Client: This design is an antibody Fv against a conserved domain protein from Acidobacteriaceae. In the model it covers a patch with three parts: a helix face carrying aromatic and charged side chains, a neighbouring strand ending in an acidic residue, and a greasy loop rich in leucine and phenylalanine. Residues are numbered sequentially along each chain, not by an antibody scheme.
Target: MAIRLMEAWALLLYFDCLMRFGNFEKLYAAVRSCPRRQSSHADLDALCRAMDLACVFYFKRVLCLQRSAATAVMFRRQGYAADLVIGVQLLPFYSHAWVECNGRVVNDRPYVRDKFQVLERC
Starting heavy and light chains: VH: QVQLVQSGAEVKKPGASVKVSCRASGYNIKYYALHWVRQAPGQGLEWMGWSLAAAGVTNYTQKFQGRVTLTTDTSINTAYMELSRLRPDDTAVYYCARSIGFFNPFGGLDPWGQGTLVTVSS VL: QSVLTQPPSASGSPGQSVTISCTGTSNNIGGYDYVSWYQHHPGKAPKLMIYEVSKRASGVPDRFSGSKSGNTASLTVSGLQAEDEADYYCNSAAIGDTVVFGGGTKLTVL

Here is the predicted structure of the unmutated complex.
């Protein structure tokens, strides 16, 4: 609850800094290297609510890539098999990011899988 | 250091096929589109196609549709361009080149391979 | 037969500025902001100078600049130097997720 809110906010800050002082490839690699922990502890809906609340308290607008990277890491720290999914529209190039868990989109609308061509997941 | 190294020059007869390799080092070829561009003697640069291994997507100019095949072996970080039913006017230097955009095929092309001369004798 | 039209040649004296045009259609330059410029010395691989209309590639001096208006992109080389003598090619993303090149411009430094 309060611990999950602080964790979510810290992850938002971490990925904000990584996007600002790094690049997309470094963010993707950071998520790819994050291991799934062996235990599942918190309820999935509680994790989503914590992330949503952290986004409300964040001091600037939270981007979809930032939120999705933070969500994937937070879920894996709680033992969930969470994937960061990158989808694109090629021309003009536009990218979108979301999280899937157990084959389901968990932090965005379900139609994102159909709207974007999935390039990669980690 | 990001580098593309191509296979050596080839001499072919009309009707044959040629397969040019392009080995990448310093980055993962899976995540960046690889373009193939040729230059016939006394002519300008001609775009042939691109491939993005992460998505399993390829695109070709209509001129080469049905004659060109682009493949990638991500395990050895190497891409291939095969051109079939060769004609004397396929005599050219063939280049591979990486798009600088992560997942984005429409970034600028950097680096380029050193080029592979393919001579098709009549 | 190039899809994008460039002048076949351009010239200028050392220290002057030269602008090379690249004209396409709404299906390429006019519709998308994915124009690149390449410098090509004979016997070498092409070198990326400008991408996404106006962004300079790493290590490219700021005397090279790019822009576009409507269906025409432009490369401007200011403060011409002898080493700038080369062929220059534009390219653009095009409808159908493809790429098209210009015919090239031979830049001569007088």
């Amino acid at each position: 609850m309060a611990i999950r809110l602080m964790e979510a906010w810290a992850l938002l800050l971490y990925f904000d800094c990584l996007m600002r002082f790094g690049n997309f490839e470094k963010l993707y690699a950071a998520v790819r290297s994050c291991p799934r922990r062996q235990s599942s502890h918190a309820d999935l809906d509680a994790l989503c609510r914590a992330m949503d609340l952290a986004c409300v308290f964040y001091f600037k607008r939270v981007l979809c890539l930032q939120r999705s990277a933070a969500t994937a890491v937070m879920f894996r720290r709680q033992g969930y098999a969470a994937d960061l999914v990158i989808g694109v529209q090629l021309l003009p190039f536009y990218s979108h990011a979301w999280v899937e868990c157990n084959g389901r989109v968990v932090n965005d609308r379900p139609y994102v899988r159909d709207k974007f061509q999935v390039l990669e997941r980690c | 250091q990001v580098q593309l190294v191509q296979s050596g020059a080839e001499v072919k007869k009309p009707g044959a096929s040629v397969k040019v390799s392009c080995r990448a080092s310093g980055y993962n070829i899976k995540y960046y589109a690889l373009h193939w561009v040729r230059q016939a003697p006394g002519q300008g640069l001609e775009w042939m196609g691109w491939s993005l291994a992460a998505a399993g997507v390829t695109n070709y100019t209509q001129k080469f549709q049905g004659r060109v095949t682009l493949t990638t072996d991500t395990s050895i970080n190497t891409a291939y361009m095969e051109l079939s039913r060769l004609r004397p006017d396929d005599t050219a230097v063939y280049y591979c080149a990486r798009s600088i955009g992560f997942f984005n095929p429409f970034g600028g092309l950097d680096p380029w391979g050193q080029g592979t001369l393919v001579t098709v004798s009549s | 037969q190039s899809v994008l039209t460039q002048p076949p040649s351009a010239s200028g004296s050392p220290g002057q500025s030269v602008t090379i045009s690249c004209t396409g259609t709404s299906n390429n330059i006019g519709g998308y902001d994915y124009v690149s410029w390449y410098q090509h010395h004979p016997g070498k691989a092409p070198k990326l100078m400008i991408y996404e209309v106006s962004k300079r590639a790493s290590g490219v001096p700021d005397r090279f600049s790019g822009s576009k208006s409507g269906n025409t992109a432009s490369l401007t080389v200011s403060g011409l130097q002898a080493e700038d003598e080369a062929d220059y090619y534009c390219n653009s993303a095009a409808i159908g997720d493809t790429v098209v090149f210009g015919g090239g411009t031979k830049l001569t430094v007088l």
What holds it there, and how solid is that picture?

Consultant: Nothing here has been tested at the bench; structures and outcomes alike are computed. In the model, heavy Y31, Y32 and F102 meet the helix (target F24, E25, Y28, R32). Heavy K30 forms a salt bridge with target E120, and heavy F103 reaches F24, I86, L119 and E120. Heavy W50, P105 and F106 join light Y32, Y34 and D97 around the target loop L90 to F93.

Client: The first step pairs heavy Y31W with heavy L34M. Y31 touches target Y28 and E120 and hydrogen-bonds to R32; L34 has no steady contact. What happens?

Consultant: Together the mutations are predicted to be helpful, and both carry forward. W31 gives up the bond to target R32 but spans F24, E25, Y28 and E120, with a hydrogen bond to E25. The larger aromatic surface probably helps, though L34M was never tested apart.

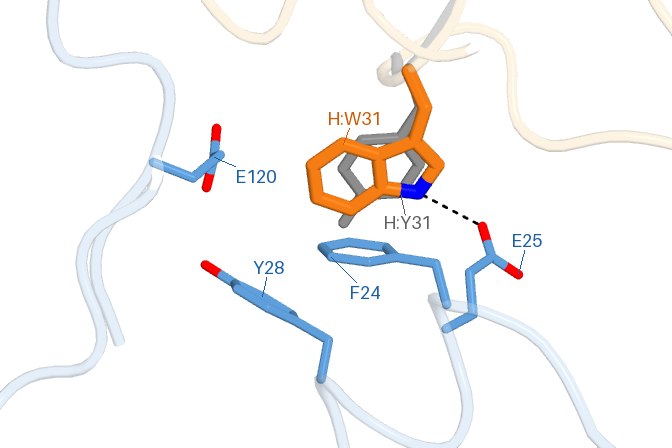
Heavy Y31W, old side chain gray and new one orange, with target F24, E25, Y28 and E120 in blue; the old binder is laid onto the new pose. Each close-up shows one of several predicted models, with close polar atoms joined by dashes; the text counts only contacts that most of the models share.

Client: Next, light D97M. The aspartate rests against target L90, so does a greasier side chain suit it?

Consultant: This mutation is predicted to be harmful, so the incumbent stays. M97 still meets target L90, but heavy W50 loses L90, heavy L52 loses L119 and light Y34 loses P92. Why those neighbours let go isn't clear from the contacts.

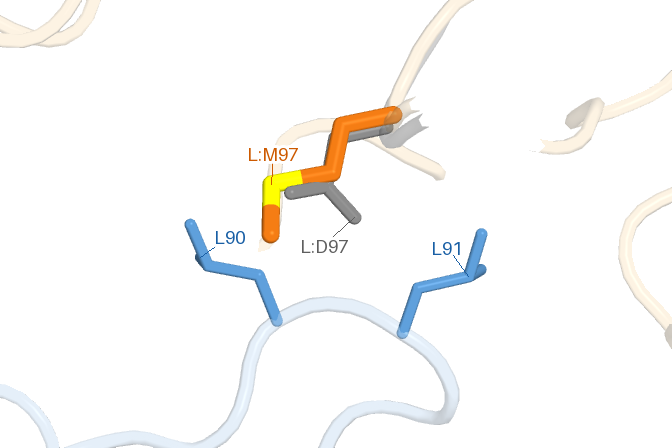
Light D97M beside target L90 and L91.

Client: Then heavy N28D with heavy N104H. N28 hydrogen-bonds to target E25, and N104 lies against target F93.

Consultant: Harmful is the prediction for this pair, and neither is kept. H104 keeps its contact with target F93, while D28 is barely in reach of E25. Two negative charges facing each other may be part of the cause, but the step doesn't separate the mutations.

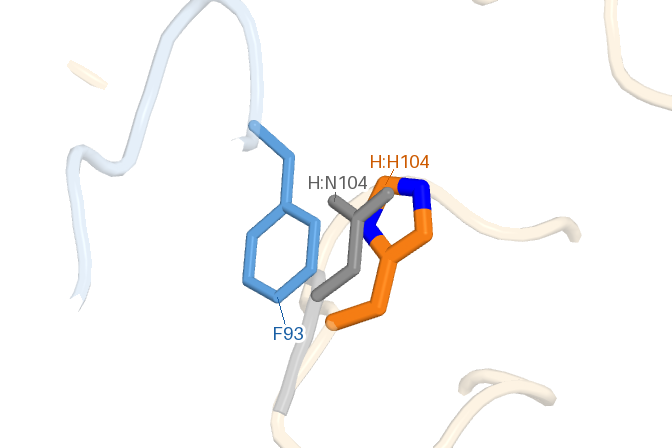
Heavy N104H beside target F93.

Client: Now heavy F102Y, alone. In the incumbent, F102 touches target F24.

Consultant: It is predicted to be strongly helpful, and Y102 joins the incumbent. The ring stays on target F24 and now also contacts E25. A likely reason is that tyrosine keeps the aromatic face while putting a polar hydroxyl in an area that includes an acidic residue.

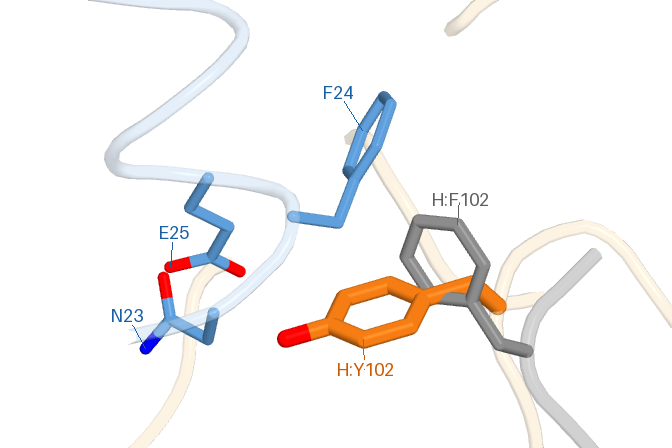
Heavy F102Y with target N23, F24 and E25.

Client: The following step makes three mutations: heavy A54K, heavy I100T and light I95E. A54 touches target E120; the other two have no steady contact.

Consultant: As a set they are predicted to be helpful, and all three carry forward. K54 hydrogen-bonds to the backbone of target V118 and lies along L119. Heavy V57 gains L119 as heavy A55 loses it. T100 still touches nothing steadily, and E95 only grazes target L91. The longer, polar-tipped lysine is the plausible contributor, but no variant isolates it.

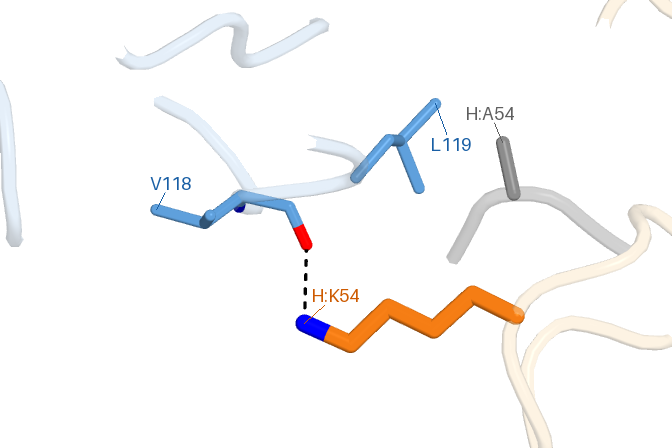
Heavy A54K with target V118 and L119; the old binder is laid onto the new pose.

Client: What about heavy F103Y? F103 sits among target F24, I86, F93, L119 and E120.

Consultant: That one is predicted to be harmful; F103 stays. Y103 gains a hydrogen bond to target E120 but loses I86, and heavy K30 loses its salt bridge with E120. The added hydroxyl probably sits poorly in a largely greasy setting.

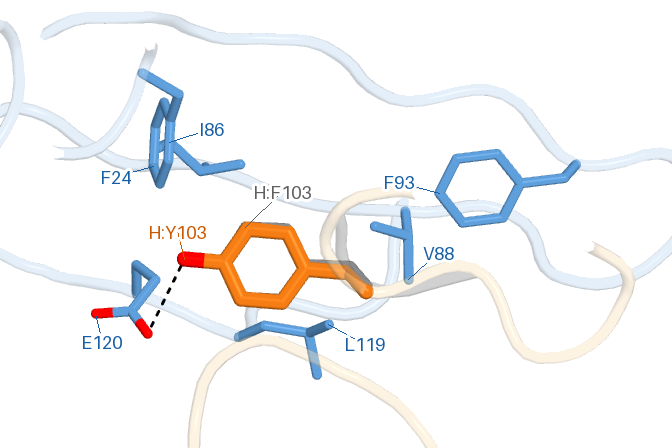
Heavy F103Y with target F24, I86, V88, F93, L119 and E120.

Client: Another triple: heavy K30R, heavy F106L and light Y34D. K30 has its salt bridge with target E120, though near the like-charged R32. F106 covers L90 and L91. Y34 touches L91 and P92 and hydrogen-bonds to the backbone of F93.

Consultant: The set is predicted to be strongly harmful, and the incumbent is unchanged. The pose shifts. R30 keeps the salt bridge, but L106 only brushes target F93 and D34 has no steady contact. Losing two aromatic side chains from the greasy loop is the likelier trouble, though the blame can't be divided.

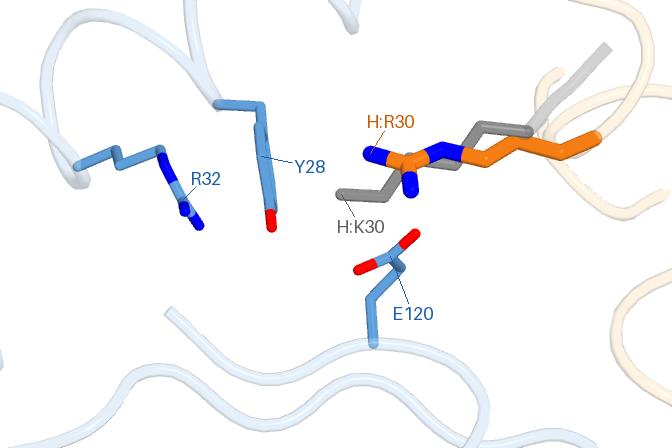
Heavy K30R with target Y28, R32 and E120.

Client: Next, heavy Y102F with light E95I. Y102 touches target F24 and E25; E95 only grazes L91.

Consultant: Strongly harmful, by prediction, so neither is adopted. F102 keeps target F24 but loses E25, and heavy K54 lets go of V118 and L119. I95 grazes L91 much as E95 did. The missing hydroxyl fits the result, with the light-chain change as a possible partner.

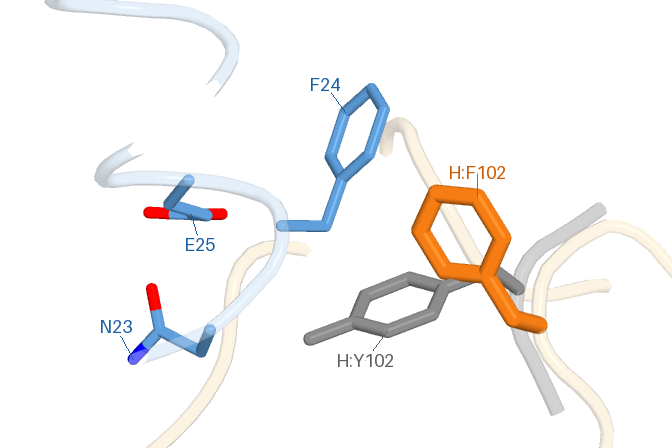
Heavy Y102F with target N23, F24 and E25.

Client: And heavy F106R, light Y32K and light Y34D together? All three aromatics touch target L91. F106 also covers L90, and Y34 also holds P92 and the F93 backbone.

Consultant: This step, too, is predicted to be strongly harmful and is dropped. R106 hydrogen-bonds to the backbone of target F93, but K32 and D34 have no steady contact, and the pose shifts. Charged side chains probably make poor replacements for aromatic ones against this greasy loop; which matters most is unknown.

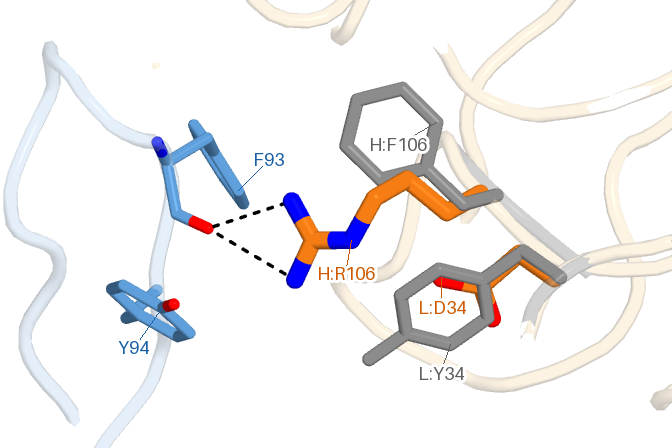
Heavy F106R and light Y34D with target F93 and Y94; the old binder is laid onto the new pose.

Client: Heavy Y102R comes with light A93N. Could a positive charge at 102 exploit target E25? Y102 touches F24 and E25, while A93 is only marginally near L91.

Consultant: The pair is predicted to be strongly harmful, and the incumbent holds. R102 touches target F24 but not E25, even though N93 gains a contact with L91. Arginine's charge doesn't seem to make up for the lost ring, though the two changes came together.

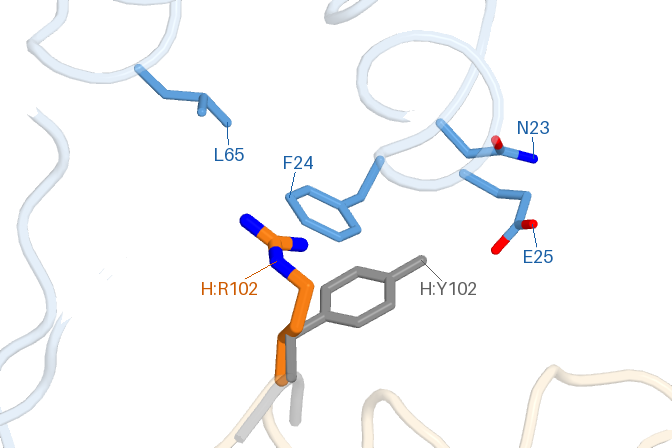
Heavy Y102R with target N23, F24, E25 and L65.

Client: Heavy Y102M, with nothing else changed? It starts from the same contacts with target F24 and E25.

Consultant: On its own, this mutation is predicted to be strongly harmful and is rejected. M102 stays on target F24 but loses E25, and heavy K54 again loses V118 and L119. Methionine is greasy but has neither ring nor hydroxyl, which probably accounts for it.

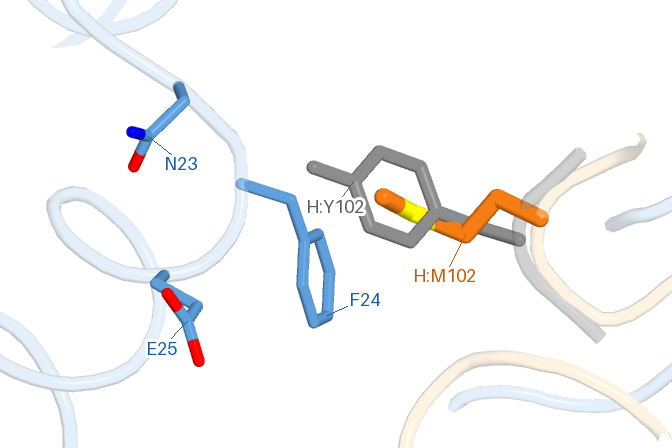
Heavy Y102M with target N23, F24 and E25.

Client: Light Y34W with light A93D, then. Y34 contacts target L91 and P92 and bonds to the F93 backbone; A93 just grazes L91. Can a larger aromatic do the job?

Consultant: Predicted to be strongly harmful; both are discarded. The pose shifts, W34 and D93 have no steady target contact, and heavy K30 loses its salt bridge with E120. Tryptophan may simply be too bulky here, but A93D could share the blame.

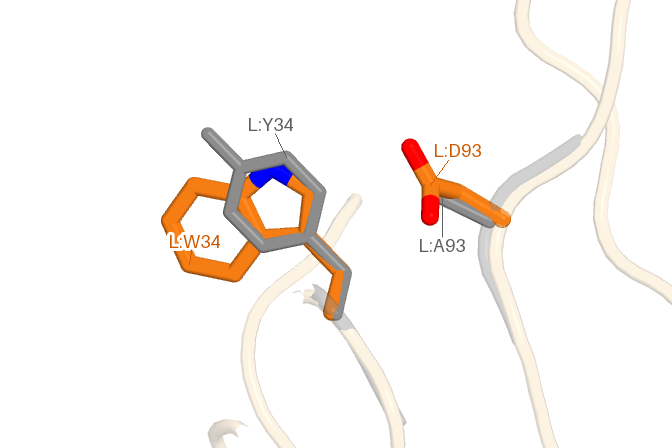
Light Y34W and A93D, old side chains gray and new ones orange, with no target residue close enough to be drawn.

Client: Light A94N, by itself? A94 scarcely reaches target L91.

Consultant: This mutation is predicted to be harmless, with no real change, so the incumbent stays. N94 scarcely reaches L91 either, as might be expected at the margin of the interface.

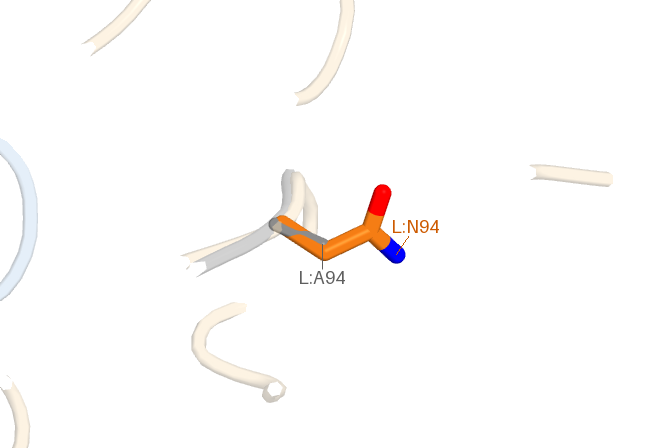
Light A94N, with no target residue close enough to be drawn.

Client: Heavy F103W, light Y34D and light A94L together? F103 has its contacts with target F24, I86, F93, L119 and E120, Y34 its hold on the loop, and A94 little at all.

Consultant: The combination is predicted to be strongly harmful and is not kept. W103 holds most of its neighbours but trades target F93 for S95. D34 and L94 barely reach L91, and the heavy K30 salt bridge is lost. Tryptophan's extra size and the loss of Y34's ring are both candidates.

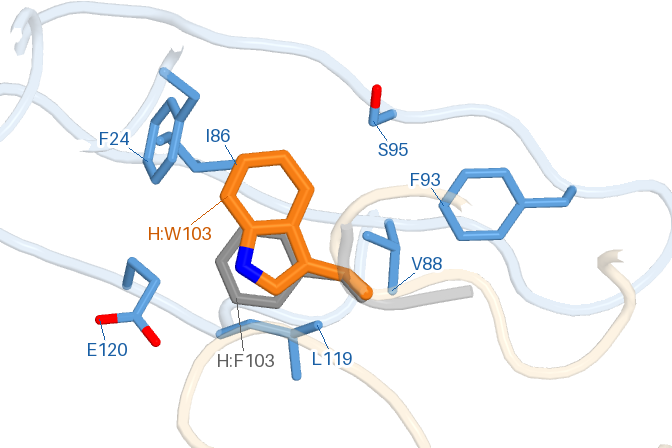
Heavy F103W with target F24, I86, V88, F93, S95, L119 and E120.

Client: So which design is best overall?

Consultant: The incumbent set by the A54K, I100T and I95E step, which also carries Y31W, L34M and F102Y. It is predicted to be far better than the start, with a confidently modelled interface.
Best heavy and light chains: VH: QVQLVQSGAEVKKPGASVKVSCRASGYNIKWYAMHWVRQAPGQGLEWMGWSLAKAGVTNYTQKFQGRVTLTTDTSINTAYMELSRLRPDDTAVYYCARSTGYFNPFGGLDPWGQGTLVTVSS VL: QSVLTQPPSASGSPGQSVTISCTGTSNNIGGYDYVSWYQHHPGKAPKLMIYEVSKRASGVPDRFSGSKSGNTASLTVSGLQAEDEADYYCNSAAEGDTVVFGGGTKLTVL

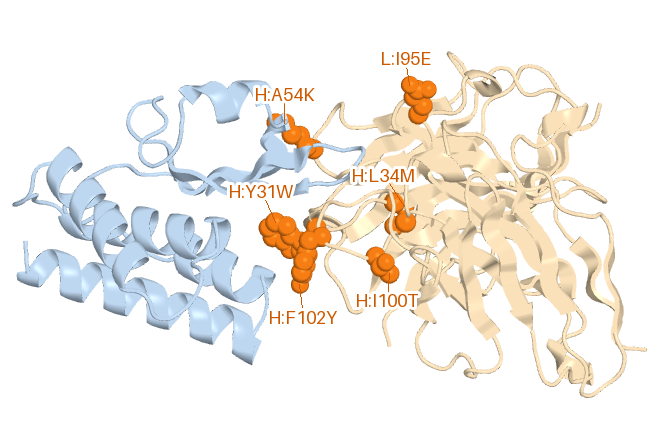
The whole complex, target pale blue and binder pale orange, with side chains that differ from the start as orange spheres.

Client: What does this target want from a binder?

Consultant: The predictions favor tyrosine at heavy 102, against target F24 and E25. This is the clearest lesson: phenylalanine and methionine each fared much worse in single swaps, and arginine did in a pair. At heavy 103 they favor phenylalanine; tyrosine alone was worse, and tryptophan failed in company. Near target L90 to F93, keep the aromatics at heavy 106 and light 32 and 34. Every step replacing any of them did badly, though always alongside other changes. Light D97 is also best left alone.

More tentatively, a broad aromatic at heavy 31 suits the helix, and a lysine at heavy 54 suits the strand around V118 and L119. Keep a positive charge at heavy 30 for target E120, and avoid a negative one at heavy 28, near E25. Light 94 tolerates asparagine, so it offers little to gain.